The binder, a nanobody, covers a surface of the UPF0235 protein DMENIID0002_01370 that is built mostly from β-strands. Aliphatic side chains form a hydrophobic patch there, bordered by polar residues and a short loop.

Target sequence: MQYMSKIFNYNPNKKLAIIALKVKANAKTNKIGEFVIINNQYHLKLSIKAVPKDGKANDAIVNFLSKEWKICKNNFEIILGHTNILKLLAIKNIELDYLNLHLKHYIHKIEV

Starting nanobody sequence: QVQLVESGGGMVQPGGSLRLSCAASGFDFGFQLISWVRRAPGKGPEWVSTIALITPFADYADSVKGRFTISRDNAKNTLYLQMNSLKPEDTALYYCAKDKLFGRGEYDYWGQGTQVTVSS

The predicted pose of the binder on its target:
Amino acid sequence: MQYMSKIFNYNPNKKLAIIALKVKANAKTNKIGEFVIINNQYHLKLSIKAVPKDGKANDAIVNFLSKEWKICKNNFEIILGHTNILKLLAIKNIELDYLNLHLKHYIHKIEV
Amino acid sequence: QVQLVESGGGMVQPGGSLRLSCAASGFDFGFQLISWVRRAPGKGPEWVSTIALITPFADYADSVKGRFTISRDNAKNTLYLQMNSLKPEDTALYYCAKDKLFGRGEYDYWGQGTQVTVSS
């Protein structure tokens, strides 16, 4: 198993990242939290003000991360877990160093 | 070459169970979604379930939630669909399909299908 599958998955040939999320909808604020381990996989915790109705919460996630990481909204897609608090996020056309510039702030607090 | 081969279909009474298999080969599993899609007589394709190969994430159509379970055995390059509490409405040709990461429901490759028939 690749080491990168412990935090997030990146394919340099496709410039494609896959990040697991644990999403709290209907929160007071939009917030990026720490990575946590669920089912032997790291998930980035995320709080979103939007209500947990399909489409609205997922759109709000993409809008929020787009602004926070300065990545075009069209480069994001929720690819699994559309109606689940556990979701998979794909990011295309992304350089690993650029993504790590943002994610490094969440990695040092990884709980085992 | 990409190959997807479904098996495990058959005839079953309402309330019964079947386990479908999808033997997959010819592509990198790491960044793939594999879906089960079904086509009932006289109807278009209906998405059933999708699983990620890189993490244990799965998603289901509302019509099958709680009755169907998708799983994978990466060592065998095989995916499964466990179907419990089967209903006549589940009668269909079931396909295993390689799903695109972007533009959901666009399938690059799929197999020939395996027939599931639920009737008395």

Every structure and binding outcome described here comes from computation, and none has been measured. Numbering is sequential along each chain and follows no antibody scheme. Each variant is made by mutating the incumbent, the best binder so far.

In the starting model, Phe31 of the binder's CDR1 lies against target Asn9, Tyr10, Asn11, Leu16 and Ile18. Binder Leu33, Thr50 and Phe57 gather around target Leu80, while binder Asp59, Lys65 and Arg104 form hydrogen bonds to the adjoining target loop. CDR3 adds hydrophobic contact through Leu101 and Phe102.

The mutation p.Asp59Ser is predicted to be strongly unfavorable for binding. In the incumbent, this CDR2 aspartate hydrogen-bonds to target His82 and the backbone of target Gly81. Serine is shorter and uncharged, so it may fail to hold that loop, although the variant cannot be placed on the target reliably enough to show this. Asp59 stays.

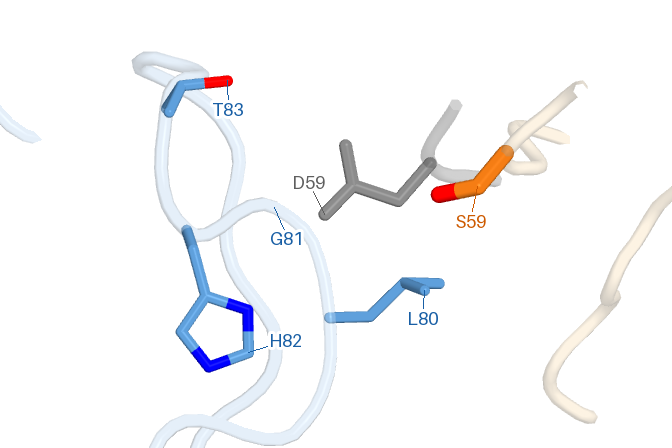
Close-up of p.Asp59Ser, with the old side chain in gray, the new one in orange and target Leu80, Gly81, His82 and Thr83 in blue. Each close-up shows one of several predicted models, with close polar atoms joined by dashes; the description keeps to bonds found in a majority of the models.

Put simply, p.Phe102His is expected to make the binder stick far less tightly. The CDR3 phenylalanine rests against target Leu16, Glu77, Ala90, Ile91 and Lys92, whereas the histidine variant yields no trustworthy complex. Histidine keeps a ring but is smaller and more polar, which suggests that this site needs hydrophobic surface as well as a flat shape.

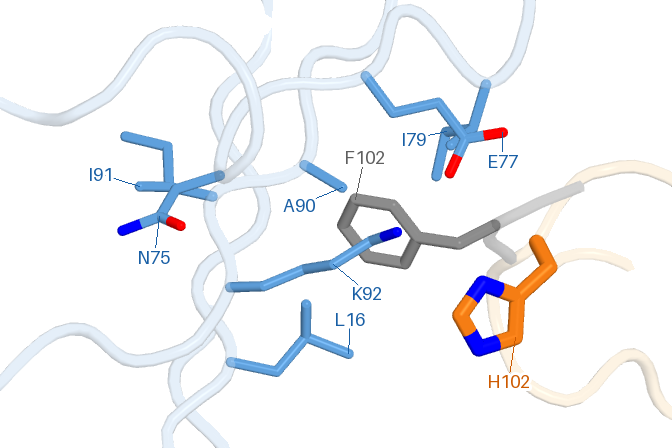
The p.Phe102His site, with target Leu16, Glu77, Ala90, Ile91 and Lys92.

The modelled interface after p.Phe102Gln is plausibly less stable. Glutamine keeps none of the ring's contacts consistently. Binder Gly103 also loses its backbone hydrogen bond to target Glu77, and target Leu80 trades contact with binder Leu33 for contact with binder Asp59. Both polar replacements thus point to Phe102 as a hydrophobic anchor for CDR3, and it is retained.

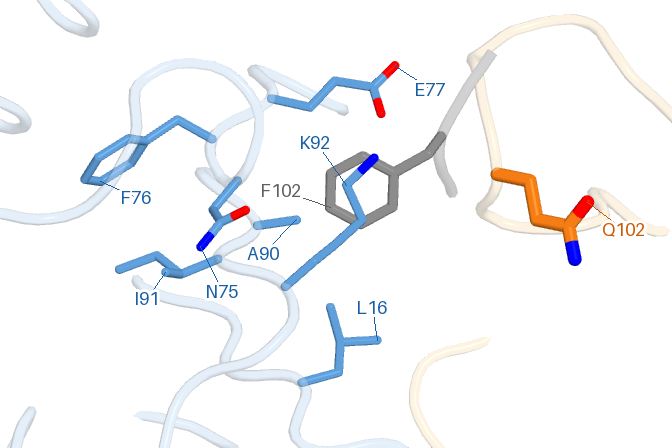
The p.Phe102Gln site, with target Leu16, Glu77, Ala90 and Lys92.

For p.Ala52Leu, predicted affinity goes up, and the variant becomes the incumbent. The CDR2 alanine only grazes target Leu80 and Leu88, while leucine reaches target Ile18, Ile79 and Leu88. The larger side chain probably fills a gap above the aliphatic patch, outweighing the loss of contact between binder Phe57 and target His43.

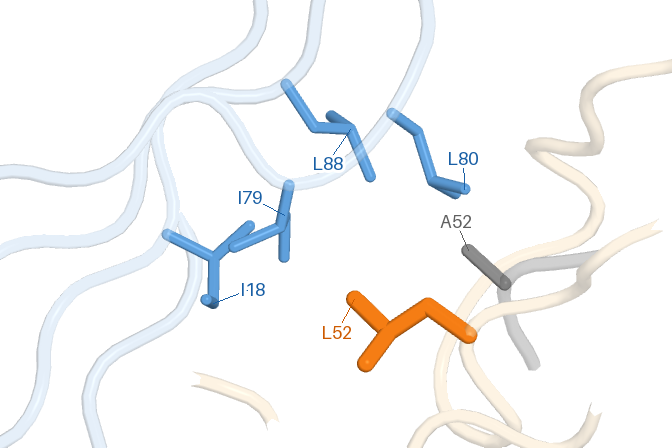
The p.Ala52Leu site, with target Ile18, Ile79, Leu80 and Leu88.

Relative to the incumbent, p.Leu33His gives a much poorer predicted binder. This CDR1 leucine sits on target Ile79 and Leu80, and with histidine no dependable binding geometry emerges. A likely cause is the cost of burying a polar ring against side chains that offer it no hydrogen-bond partner. Leu33 is kept.

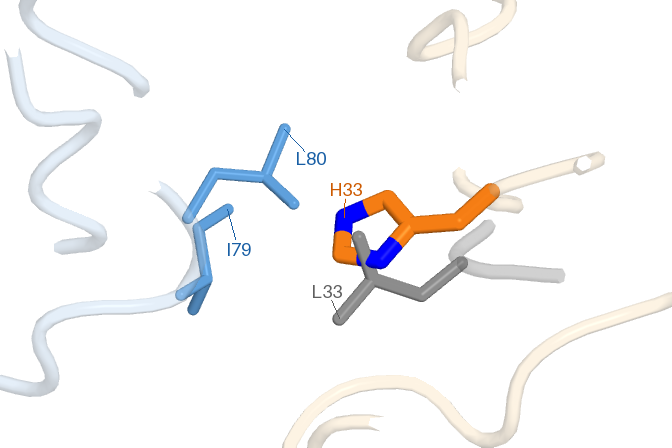
The p.Leu33His site, with target Ile79 and Leu80.

The calculation places p.Gly103Lys about level with the incumbent. The CDR3 glycine only brushes target Glu77 in the current model, and lysine finds no lasting partner. Despite the nearby carboxylate, no salt bridge appears, so the added charge presumably stays in solvent. The mutation is not carried forward.

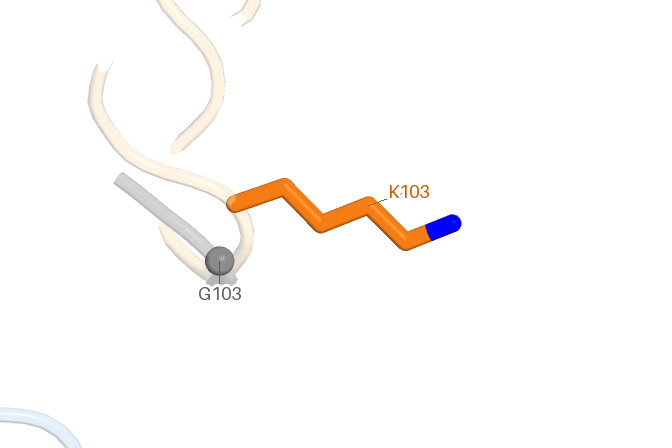
The p.Gly103Lys site, with no target residue near enough to be drawn.

The mutation p.Leu101Ile is computed to be roughly neutral for binding. Either isomer contacts target Ile79 from this CDR3 position, and binder Phe102 gains a contact with target Asn75 without evident benefit. The site seems to tolerate different branching when size and hydrophobicity are conserved. The incumbent stands.

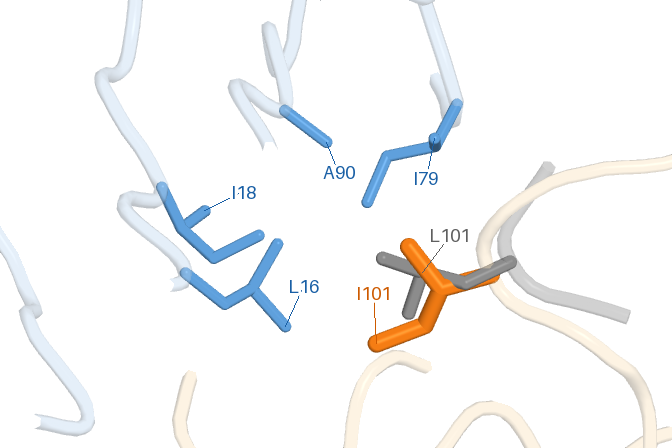
The p.Leu101Ile site, with target Leu16, Ile18, Ile79 and Ala90.

In plain terms, p.Leu101Phe loosens the binder's predicted grip and is not adopted. Phenylalanine keeps the contact with target Ile79 and adds target Leu16 and Ile18, so the contacts alone do not explain the decline. A rigid, bulkier ring may fit less comfortably even while touching more residues.

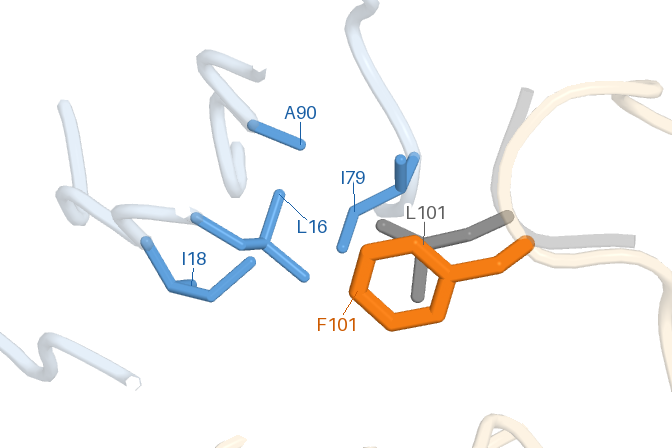
The p.Leu101Phe site, with target Leu16, Ile18, Ile79 and Ala90.

After p.Pro56Gly, the modelled interface is plausibly more stable, and this variant takes over as incumbent. Neither residue does more than skim target Gln41, but the surroundings shift. Binder Thr55 gains a backbone hydrogen bond to target Gln41, binder Asp59 bonds to target Asn84, and binder Phe102 reaches target Ile79, while binder Leu33 leaves target Leu80. Removing proline's backbone constraint may let CDR2 settle more closely.

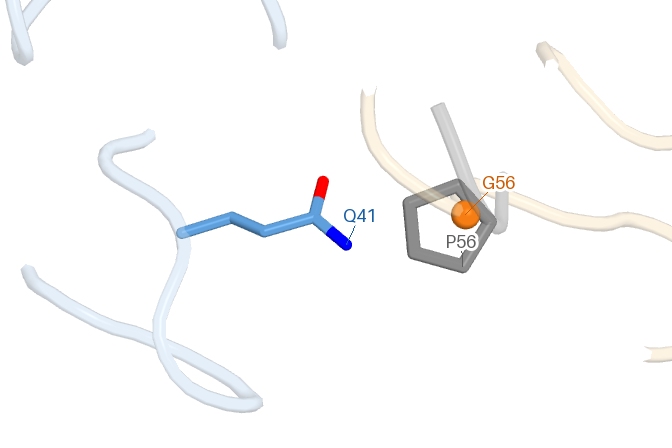
The p.Pro56Gly site, with target Gln41.

With p.Thr55Asn and p.Asp99Gly together, predicted affinity rises, and both are carried forward. Asn55 in CDR2 keeps the backbone hydrogen bond to target Gln41 and adds a bond to target Asn9, a pairing that suits two amides. Position 99 in CDR3 has no persistent target contact before or after, and binder Phe102 loses target Ile79. The new bond may contribute, but the two mutations cannot be credited separately.

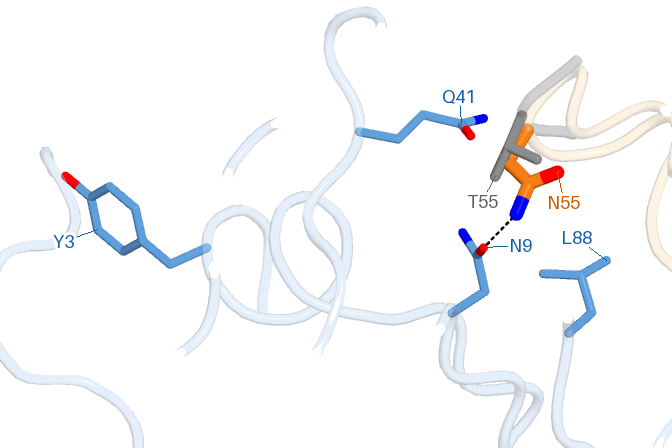
The p.Thr55Asn site, with target Tyr3, Asn9, Gln41 and Leu88.

Compared with the incumbent, p.Phe57Tyr gives an essentially equivalent predicted binder. The CDR2 phenylalanine lies against target Ala20, Leu80, Leu86, Lys87 and Leu88. Tyrosine retains Ala20 and Leu88 and meets target Gln41 and His43, hydrogen-bonding to the latter. Binder Asp59 and Arg104 lose contact with target Gly81 and His82, respectively. Gains and losses appear to cancel, and Phe57 stays.

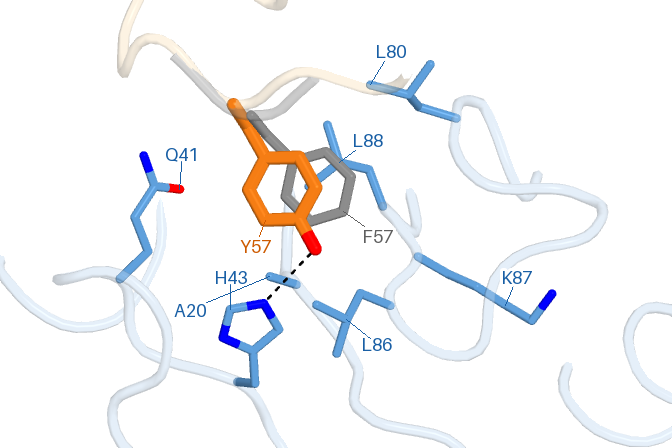
The p.Phe57Tyr site, with target Ala20, Gln41, His43, Leu80 and Leu88.

The pair p.Phe31Thr and p.Asp59Asn is computed to fall far below the incumbent. Threonine gives up the broad CDR1 contact with target Asn9, Tyr10, Asn11, Leu16 and Ile18, and scarcely reaches target Asn11 and Lys14. Binder Asn59 preserves contact with target Leu80 and the bond to target Asn84, but loses target Gly81. Removing the ring is the more visible change, though losing the charge could also matter. Neither mutation is kept.

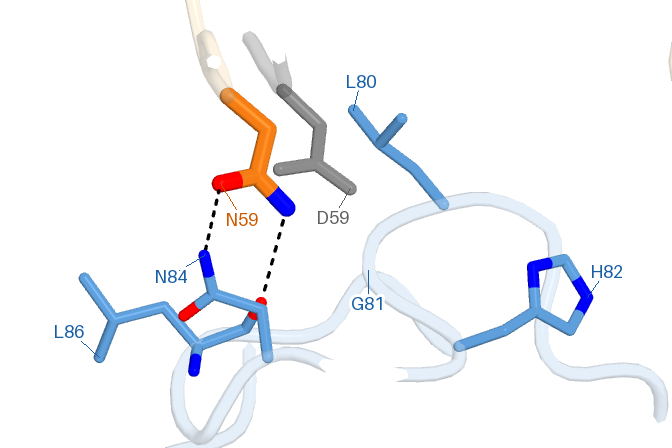
The p.Asp59Asn site, with target Leu80, Gly81, His82, Asn84 and Leu86.

The mutation p.Ile54Gly is predicted to be unfavorable for binding. The CDR2 isoleucine leans on target Asn9, and glycine has no side chain to replace that contact. Lost packing, perhaps with extra loop mobility, would account for the result. Ile54 remains.

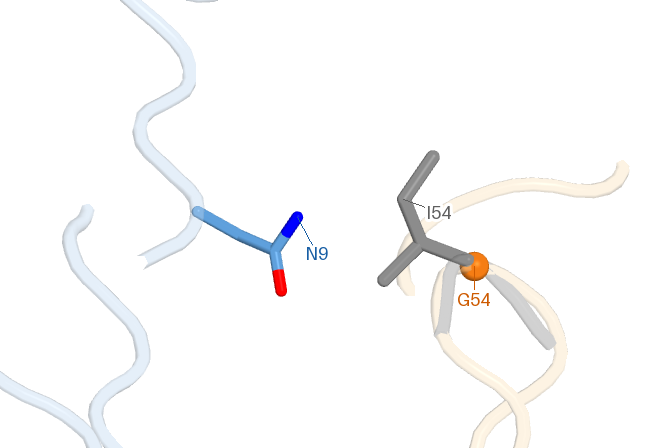
The p.Ile54Gly site, with target Asn9.

With p.Phe57Leu, the binder is expected to stick about as tightly as before. Of the ring's target partners, leucine keeps only Leu88, but it picks up Gln41 and His43. Binder Asn55 loses its backbone bond to target Gln41. Aromaticity therefore seems dispensable here if a sizeable hydrophobic group remains. The incumbent is unchanged.

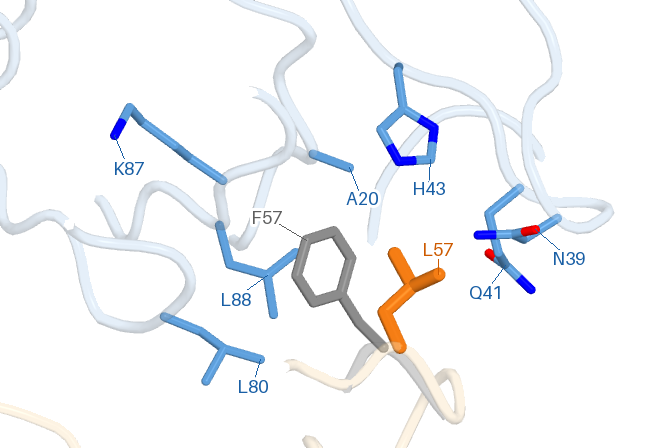
The p.Phe57Leu site, with target Ala20, Gln41, His43, Leu80 and Leu88.

Following p.Phe31Lys and p.Thr50Asp, the modelled interface is plausibly far less stable. In the incumbent, binder Phe31 covers a patch that includes target Leu16 and Ile18, and Thr50 in CDR2 touches target Leu80. The variant has no reliable placement on the target. Each mutation would bring a charge against nonpolar surface, so either or both could be responsible, and both are dropped.

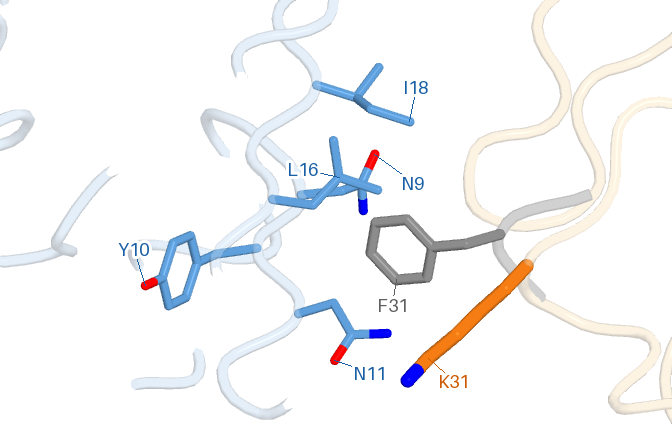
The p.Phe31Lys site, with the variant laid onto the earlier design's pose beside target Asn9, Tyr10, Asn11, Leu16 and Ile18.

For p.Gly56Ser combined with p.Leu101Val, predicted affinity goes down. Serine, like glycine, hardly meets target Gln41, while valine keeps target Ile79 but loses target Leu16. Binder Asp59 no longer rests on target Leu80 and Gly81. New contacts from binder Leu33, Phe102 and Arg104 to target Leu80, Ile91 and Glu77, respectively, evidently do not compensate. A less pliable CDR2 or valine's shorter reach could be at fault, and the incumbent stands.

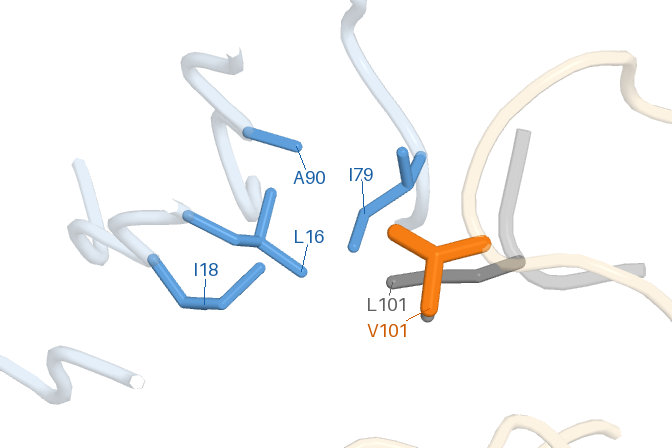
The p.Leu101Val site, with target Leu16, Ile18, Ile79 and Ala90.

Relative to the incumbent, p.Phe31Gln makes a poorer predicted binder. Glutamine still touches target Asn9, Leu16 and Ile18, and hydrogen-bonds to Asn9 and the Leu16 backbone. However, it loses target Tyr10 and Asn11, and binder Asn55 no longer bonds to target Asn9. The new bonds, which must displace water, probably repay less than burial of the ring does. Phe31 is retained.

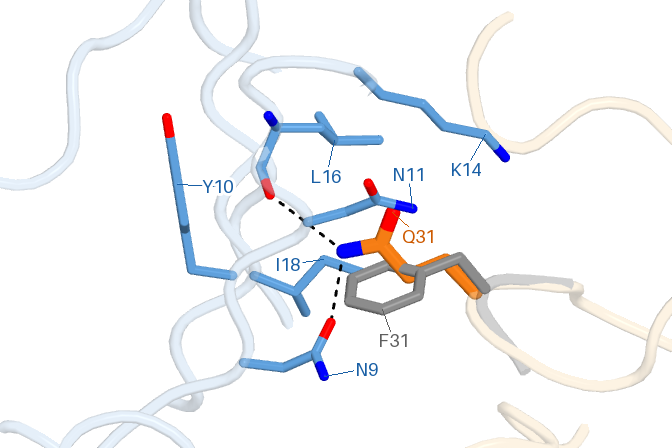
The p.Phe31Gln site, with target Asn9, Tyr10, Asn11, Leu16 and Ile18.

The calculation puts p.Ile54Leu with p.Phe57Arg below the incumbent. Leucine preserves the contact with target Asn9. Arginine hydrogen-bonds to target Gln41 and His43 but keeps only Leu88 among the ring's target partners. Binder Asn55 loses both its hydrogen bonds and binder Asp59 leaves target Gly81, although binder Leu33 and Phe102 gain some packing. Exchanging hydrophobic cover for a charge may be the cost, but this pair does not isolate it. Neither mutation is adopted.

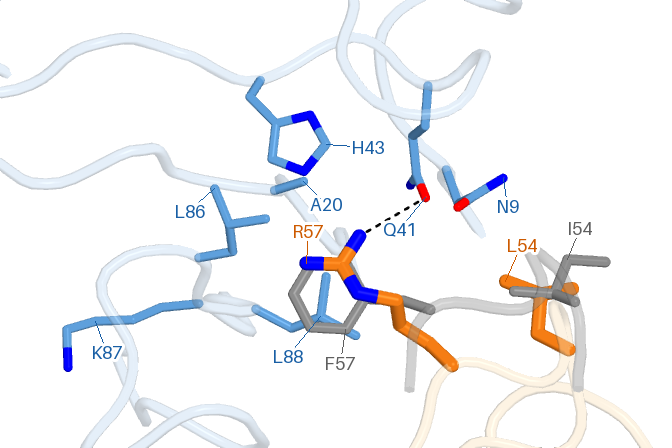
The p.Phe57Arg and p.Ile54Leu sites, with target Asn9, Ala20, Gln41, His43 and Leu88.

The mutation p.Phe57Gly is computed to be unfavorable for binding and is not kept. Glycine makes only glancing contact with target Gln41, Leu80 and Leu88, and binder Asn55 now touches target Gln41 without its backbone hydrogen bond. Given that tyrosine and leucine are tolerated, this position probably needs bulk to cover the surface around target Leu88.

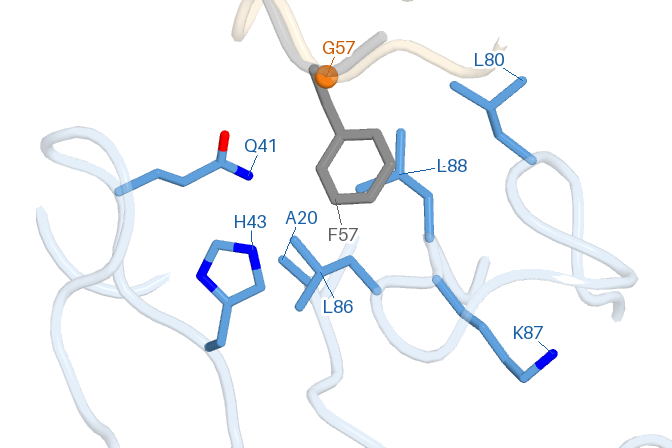
The p.Phe57Gly site, with target Ala20, Gln41, Leu80, Leu86, Lys87 and Leu88.

The best design overall carries p.Ala52Leu, p.Thr55Asn, p.Pro56Gly and p.Asp99Gly. It is predicted to bind far better than the starting nanobody, and its interface is modelled with confidence.

Final nanobody sequence: QVQLVESGGGMVQPGGSLRLSCAASGFDFGFQLISWVRRAPGKGPEWVSTILLINGFADYADSVKGRFTISRDNAKNTLYLQMNSLKPEDTALYYCAKGKLFGRGEYDYWGQGTQVTVSS

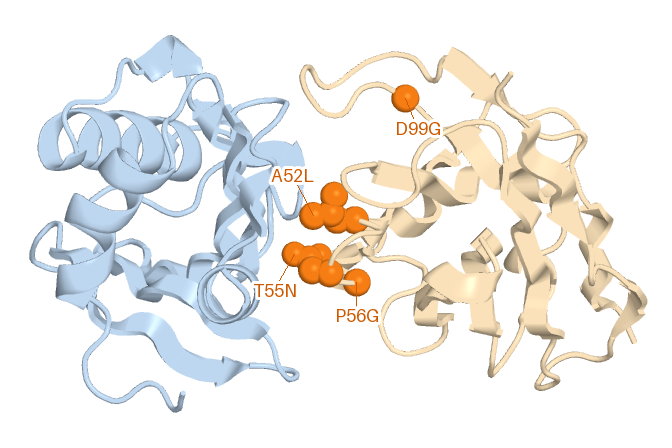
The whole final complex, with the target in pale blue, the binder in pale orange and side chains that differ from the start as orange spheres.

The predictions favor a binder that covers the target's aliphatic strand residues, notably Leu16, Ile18, Ile79, Leu80 and Leu88, with hydrophobic side chains of suitable size. On the binder, that means phenylalanine at 31 and 102, leucine at 33 and 52, leucine or isoleucine at 101, and phenylalanine, tyrosine or leucine at 57. At the polar border, they favor binder Ile54 against target Asn9, glycine over proline at binder position 56, and binder Asp59 facing the target loop from Gly81 to Asn84. Binder Asn55, which links target Asn9 and Gln41, is supported only jointly with binder Gly99.

The predictions argue against polar replacements at binder positions 31, 33 and 102, glycine at 54 or 57, serine at 59 and phenylalanine at 101. Charges facing the hydrophobic patch also look costly, although that evidence comes from double mutants. Extra contacts or hydrogen bonds do not by themselves improve predicted binding, particularly when they displace well-fitted hydrophobic packing.